Researcher: The target is a secreted protein, with this sequence: MKNWLLAVGLLAIGGQALAAAKPCEELKSEIDAKLKAKGVSGYSLEVVDKGAAGSAKVVGTCDGGRKEIVYSRK

The starting antibody Fv, its heavy (H:) and light (L:) chains each numbered sequentially, is: VH: EVQLQESGPGLVQPSQSLSITCTVSGFSLTEFFIHWVRQSPGKGLEWLGVIYLNGKTDYNAAFISRLSISKDNSKSQVFFKMNSLQTNDTAIYFCVRSELVYSELTYWGQGTLVTVSA VL: DVLMTQTPLSLPVSLGDQASISCRSSQTLSDGGINYPLEWYLQKPGQSPKLLIYKVSSRASGVPDRFSGSGSGTDFTLKISRVEAADLGVYYCFQSGDTPGTFGGGTKLEIK

Modeller: Every structure and effect on binding here is a computed estimate, and none has been measured.

Researcher: Is H:S103E+L:I34Y tolerated without loss of affinity?

Modeller: Yes, and predicted affinity even improves. In CDR-H3, H:S103 has no stable partner, whereas the longer, negatively charged glutamate forms a salt bridge with the target's K38. In CDR-L1, L:I34 lies against the target's helix at L27, I31 and K34, while the tyrosine rests on T61. The binder shifts, losing the bridge from H:E99 to K57 and the contacts of H:V101 and H:Y102 with V59. Neither swap can take sole credit, and both enter the running best.

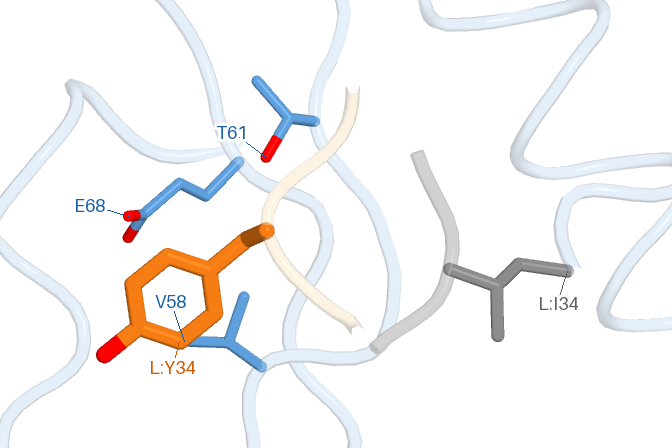
L:I34Y near target V58, T61 and E68, with the old binder laid onto the new pose, the old side chain gray, the new one orange and target residues blue. These views use one predicted model apiece and draw its polar contacts as dashes; the discussion ignores those that don't recur across predictions.

Researcher: Hypothetically, would H:N54T+L:Y34I make binding worse or better?

Modeller: Worse, by prediction. H:N54 in CDR-H2 hydrogen-bonds to the target's A37 backbone and sits against K38 and G39, all of which threonine only grazes. Asparagine's amide may be better placed to reach this helix end. In the shifted pose, the restored L:I34 merely brushes T61, without regaining its helix contacts.

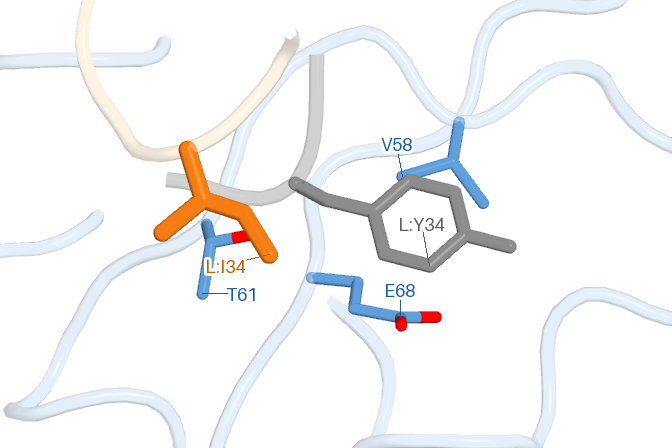
L:Y34I beside target V58, T61 and E68.

Researcher: Pick the word for the binding of H:Y52L+H:L100I: stronger or weaker?

Modeller: Weaker, as modelled. Leucine at H:52 in CDR-H2 still meets the target's K38, as tyrosine does. In CDR-H3, H:100 trades V40 for L35 and Y71, and the binder adopts a different pose. Both replacements are hydrophobic, so shape may matter here as well as greasiness.

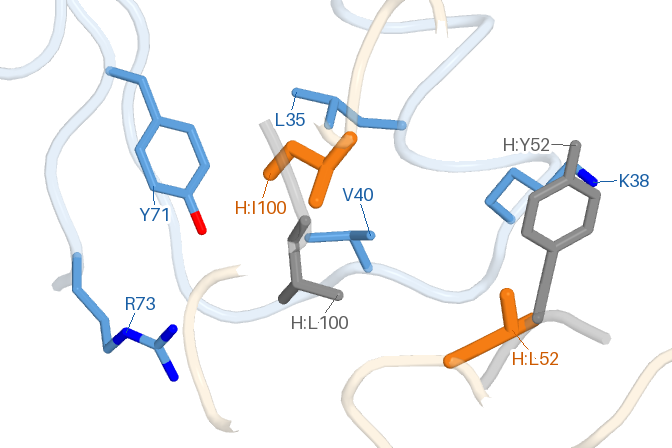
H:L100I and H:Y52L with target L35, K38, V40 and Y71.

Researcher: Would H:Y52A+H:V101I be a step backward?

Modeller: Yes, predicted binding worsens greatly. In the running best, H:Y52 leans on the target's K38, and H:V101 in CDR-H3 on K57 and Y71. The mutant cannot be placed reliably, so its contacts are unknown. Alanine plausibly removes a surface that supports the lysine's hydrocarbon stem, though the larger isoleucine could also contribute.

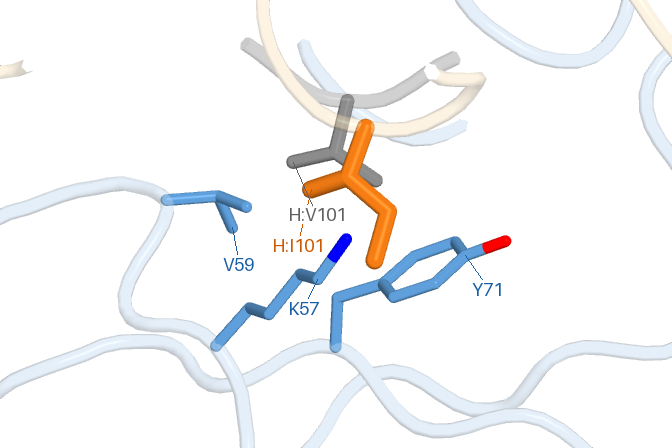
H:V101I laid onto the earlier pose, near target K57, V59 and Y71.

Researcher: Can the binder take H:Y102V+L:Y34F without losing affinity?

Modeller: No, much of the predicted affinity is lost. H:Y102 in CDR-H3 contacts the target's K57 and V58 and hydrogen-bonds to the V58 backbone; valine keeps only K57. L:F34, lacking tyrosine's hydroxyl, leaves T61 and finds no lasting partner. As the pose shifts, H:V101 moves from K57 to V59, H:E104 bridges to K57 and L:G33 gains a backbone bond with T61, apparently without compensating.

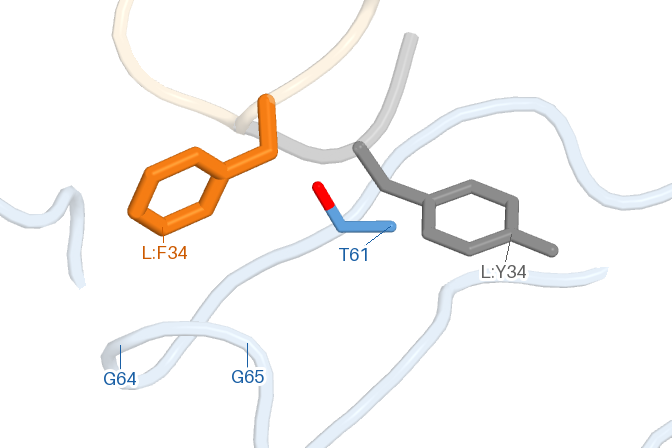
L:Y34F near target T61, G64 and G65, with the old binder laid onto the new pose.

Researcher: Would H:L53K+L:S96D make this a worse binder or a better one?

Modeller: Far worse, in the prediction. H:L53 in CDR-H2 makes a backbone-to-backbone hydrogen bond with the target's K38 and covers loop residues G39 and V40. L:S96 in CDR-L3 has no consistent contact. No dependable pose emerges for the mutant. A positive charge seems ill suited to that nonpolar patch beside K38, but the aspartate's effect cannot be separated out.

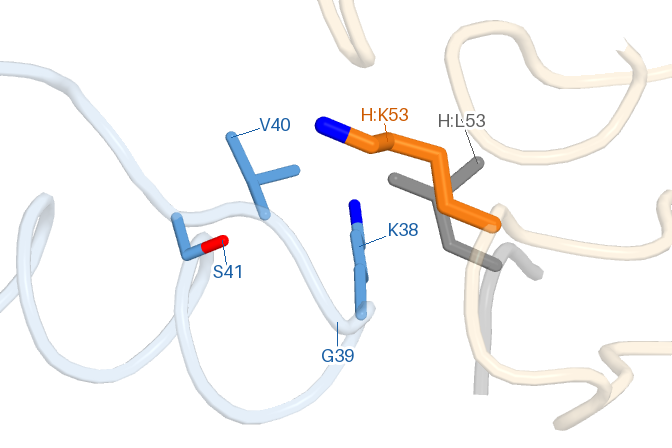
H:L53K with target K38, G39, V40 and S41.

Researcher: Stronger or weaker for H:F33D+H:L53T?

Modeller: Much weaker is the expectation. H:F33 in CDR-H1 rests against the target's K38 and V40, alongside H:L53. The mutant's placement is too uncertain to read contacts from, but two smaller, more polar side chains would presumably strip hydrophobic cover from V40.

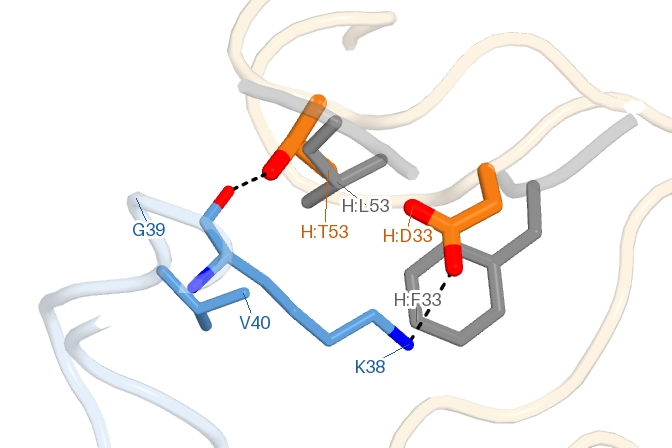
H:L53T and H:F33D beside target K38, G39 and V40.

Researcher: Would H:E99D+H:L100V set the binder back?

Modeller: No, it is a predicted step forward. Both swaps shorten CDR-H3 side chains while preserving their chemistry. H:E99 has no stable partner in the running best, whereas aspartate forms a salt bridge with the target's K57. Valine keeps leucine's contact with V40. The pose adjusts, perhaps because the shorter pair fits more comfortably, and both swaps join the running best.

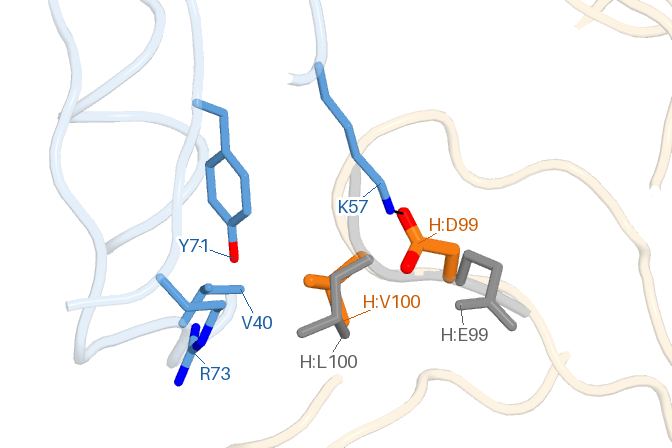
H:L100V and H:E99D with target V40, K57, Y71 and R73.

Researcher: Is affinity preserved with H:L53Y+L:D31G?

Modeller: No, computed affinity falls sharply. Beforehand, H:L53 holds the target's K38 to V40 stretch, and L:D31 in CDR-L1 only skims T61. Afterward there is no trustworthy pose. Tyrosine may be too bulky for that spot, or glycine may loosen CDR-L1.

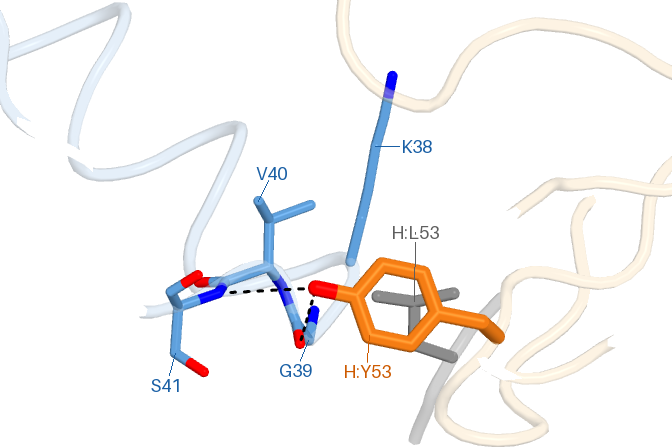
H:L53Y near target K38, G39, V40 and S41.

Researcher: Suppose the swaps are H:Y52F+L:N35P. Worse or better?

Modeller: Better, as predicted. H:F52 keeps the contact with the target's K38, suggesting that the ring suffices without its hydroxyl. In CDR-L1, L:N35 gives up a hydrogen bond to the V58 backbone, and proline nestles against V59 in a shifted pose. Proline may stiffen the loop while offering a nonpolar face to valine, though its share of the gain is unknown. This mutant becomes the running best.

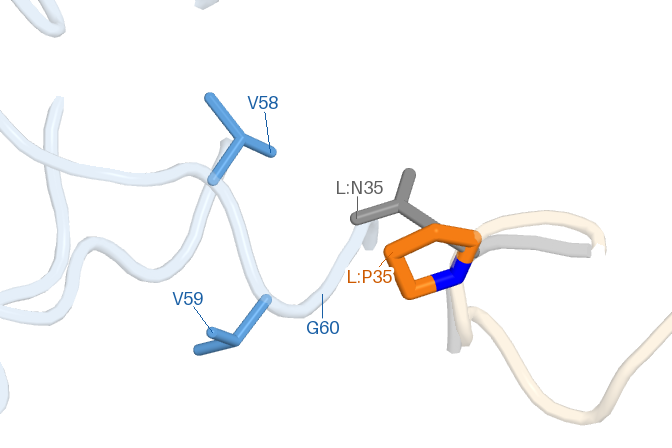
L:N35P beside target V58, V59 and G60.

Researcher: Which word fits the binding of H:Y102D+H:E103R, stronger or weaker?

Modeller: Weaker, by prediction. H:D102 loses tyrosine's hold on the target's V58 and hardly reaches K57. H:R103 forfeits the K38 salt bridge, as one would expect when a positive side chain replaces a lysine's acidic partner. New contacts from H:V101 to V59, L:G33 to T61 and L:K55 to the V58 backbone seem insufficient to offset this.

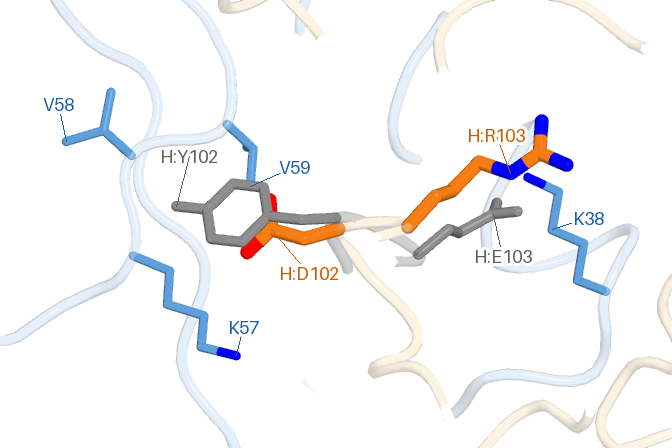
H:Y102D and H:E103R with target K38, K57, V58 and V59.

Researcher: Is H:D99E+L:G33Q a step backward?

Modeller: Yes, a large one in modelled binding. In the running best, H:D99 bridges to the target's K57, and L:G33 in CDR-L1 shares a backbone hydrogen bond with T61. The mutant has no reliable placement. Earlier designs dock with H:E99, which casts some suspicion on glutamine: the loop may need glycine's backbone freedom. That swap is not isolated, however.

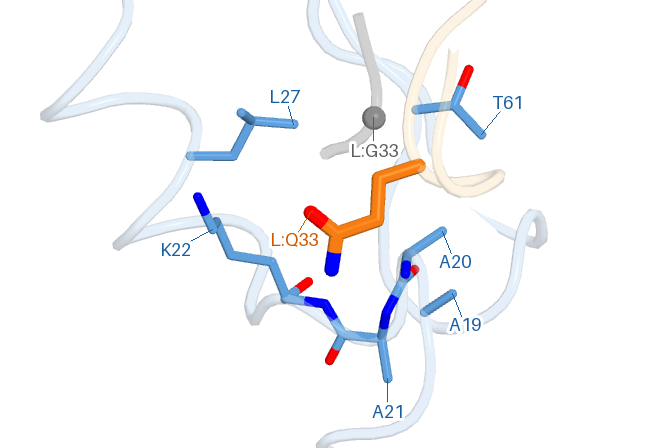
L:G33Q laid onto the earlier pose, near target A21, K22, L27 and T61.

Researcher: Is L:D31F+L:Y34N tolerated with affinity intact?

Modeller: No, predicted affinity drops. In the running best, L:Y34 now lies along the target's helix at L27, E30 and I31, hydrogen-bonding to E30 and K34. The smaller asparagine only brushes V58, V59, T61 and E68. L:31 goes from no settled contact to glancing ones with W4, L5 and V8. The pose shifts and L:G33 loses its T61 bond. Losing a side chain that both packs and hydrogen-bonds is a plausible cost.

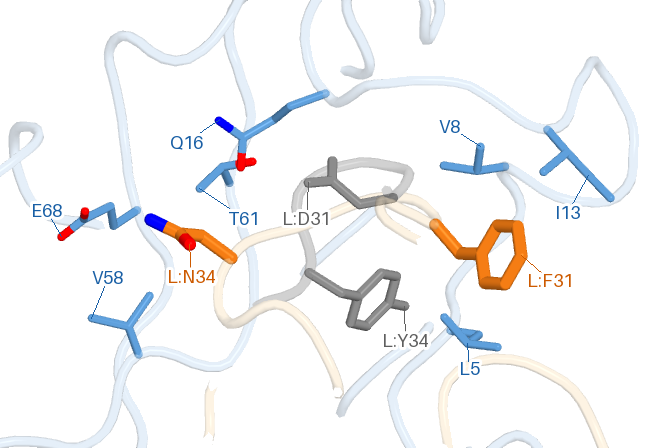
L:Y34N and L:D31F near target L5, V8, V58, T61 and E68, with the old binder laid onto the new pose.

Researcher: Would binding be worse or better with H:L53M+H:E103F?

Modeller: Far worse, as computed. Methionine preserves leucine's contacts with the target's K38, G39 and V40. Phenylalanine cannot make the K38 salt bridge and just grazes L5, while the pose shifts and H:V101 gains V59. The missing bridge is the most visible explanation, but the H:R103 mutant also loses it and suffers less, so it may not be the whole story.

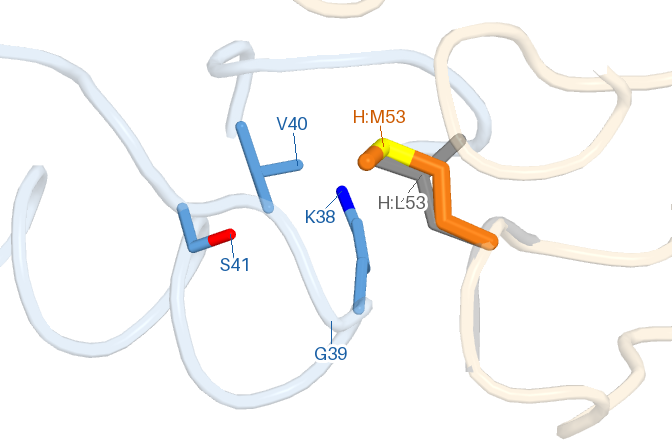
H:L53M near target K38, G39 and V40, with the old binder laid onto the new pose.

Researcher: Does H:V101Y+L:P35L come out stronger or weaker?

Modeller: Weaker, in the prediction. H:Y101 meets the target's K57 and Y71 just as valine does, while L:35 moves from V59 to V58. The H:D99 bridge to K57 disappears, and L:Y34 loses its E30 hydrogen bond while gaining packing against K34. The larger residues may be nudging their neighbours out of position.

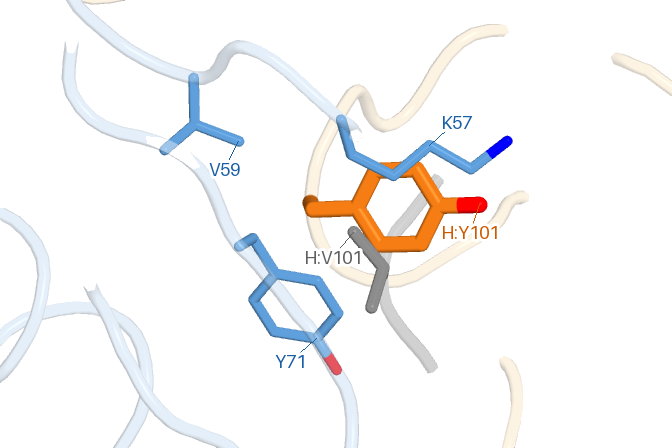
H:V101Y with target K57, V59 and Y71.

Researcher: Would the binder lose ground with H:F52M+L:D31H?

Modeller: Yes, a great deal of predicted binding goes. H:M52 still touches the target's K38, and L:31 has no regular partner before or after. The pose shifts, and H:N54 stops resting on K38. A flat ring may support that lysine better than a flexible chain does, but the contacts do not explain so large a drop.

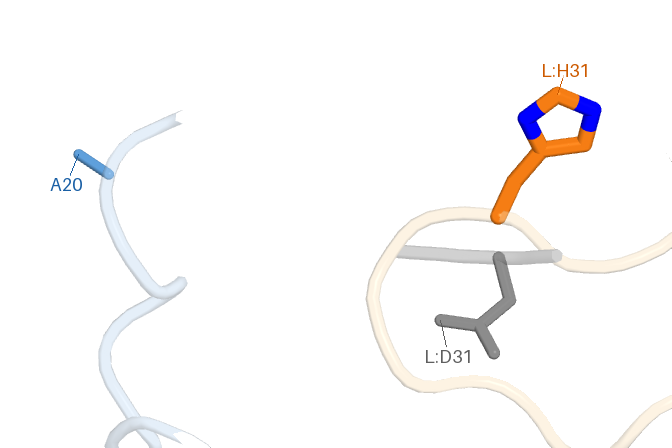
L:D31H beside target A20.

Researcher: Does affinity survive H:Y102D+L:Y34T?

Modeller: No, it is predicted to decline. H:D102 forms a salt bridge with the target's K57 but gives up tyrosine's packing and V58 backbone bond. L:T34 leaves the helix for G60. In the shifted pose, L:P35 loses V59, H:V101 picks it up, and L:G33 gains a hydrogen bond to T61. The new charge pair apparently cannot replace what the two tyrosines provide.

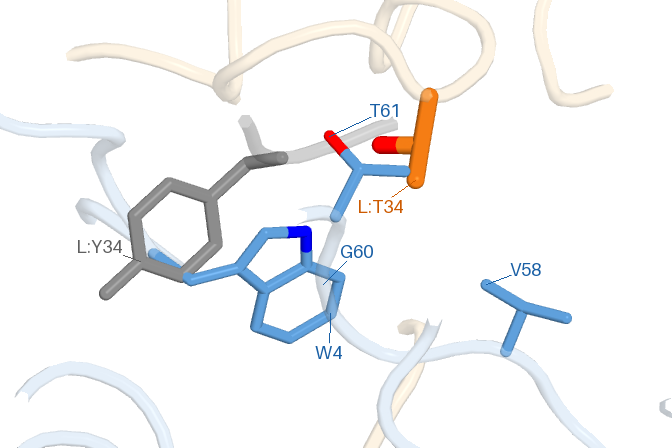
L:Y34T near target V58, G60 and T61, with the old binder laid onto the new pose.

Researcher: Hypothetically, is H:N54Y+H:Y102D worse or better at binding?

Modeller: Much worse, as modelled. H:Y54 retains only the target's G39, losing asparagine's A37 backbone bond and K38 contact. H:D102 again bridges to K57 in place of tyrosine's contacts. H:V101 gains V59 and L:K55 bonds to the V58 backbone, but L:Y34 loses its bond to K34. The other H:Y102D mutants fall less far, hinting that a ring fits poorly at H:54, although their accompanying swaps differ.

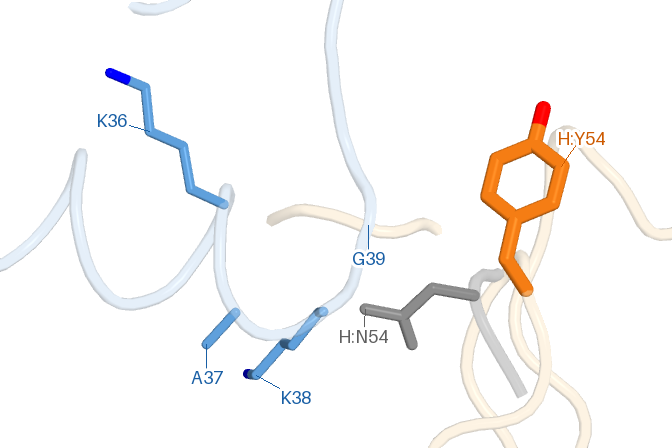
H:N54Y with target K36, A37, K38 and G39.

Researcher: Which design is best overall?

Modeller: The one carrying H:Y52F+H:E99D+H:L100V+H:S103E+L:I34Y+L:N35P. It is predicted to bind far better than the start, with a confidently modelled interface. Its sequence is: VH: EVQLQESGPGLVQPSQSLSITCTVSGFSLTEFFIHWVRQSPGKGLEWLGVIFLNGKTDYNAAFISRLSISKDNSKSQVFFKMNSLQTNDTAIYFCVRSDVVYEELTYWGQGTLVTVSA VL: DVLMTQTPLSLPVSLGDQASISCRSSQTLSDGGYPYPLEWYLQKPGQSPKLLIYKVSSRASGVPDRFSGSGSGTDFTLKISRVEAADLGVYYCFQSGDTPGTFGGGTKLEIK

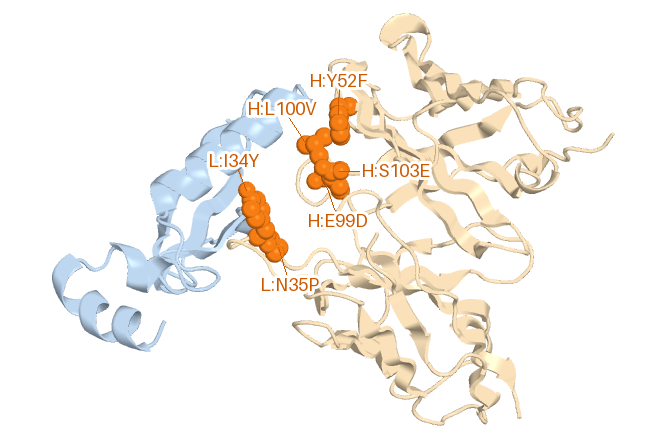
The whole final complex, with the target pale blue, the binder pale orange and side chains that differ from the start as orange spheres.

Researcher: What does this target want from a binder?

Modeller: The predictions favor surrounding the target's K38 and the loop after it. That means aromatic rings at H:33 and H:52, glutamate at H:103 for the lysine's charge, and asparagine at H:54 for the A37 backbone. Leucine at H:53 and valine at H:100 give V40 nonpolar company.

Along the target's strand, they favor aspartate at H:99 paired with K57, a compact valine at H:101 against K57 and Y71, and tyrosine at H:102 bonded to the V58 backbone. In the light chain, they favor glycine at L:33 beside T61, proline at L:35 on V59, and tyrosine at L:34, which both packs and hydrogen-bonds along the helix.

They disfavor mutants that remove those rings, replace the acid at H:103, alter H:L53, or add bulk at H:54, H:101 or L:33. A new salt bridge does not guarantee a predicted gain when packing is sacrificed for it. Because the swaps come in pairs, each preference at a single position remains an inference.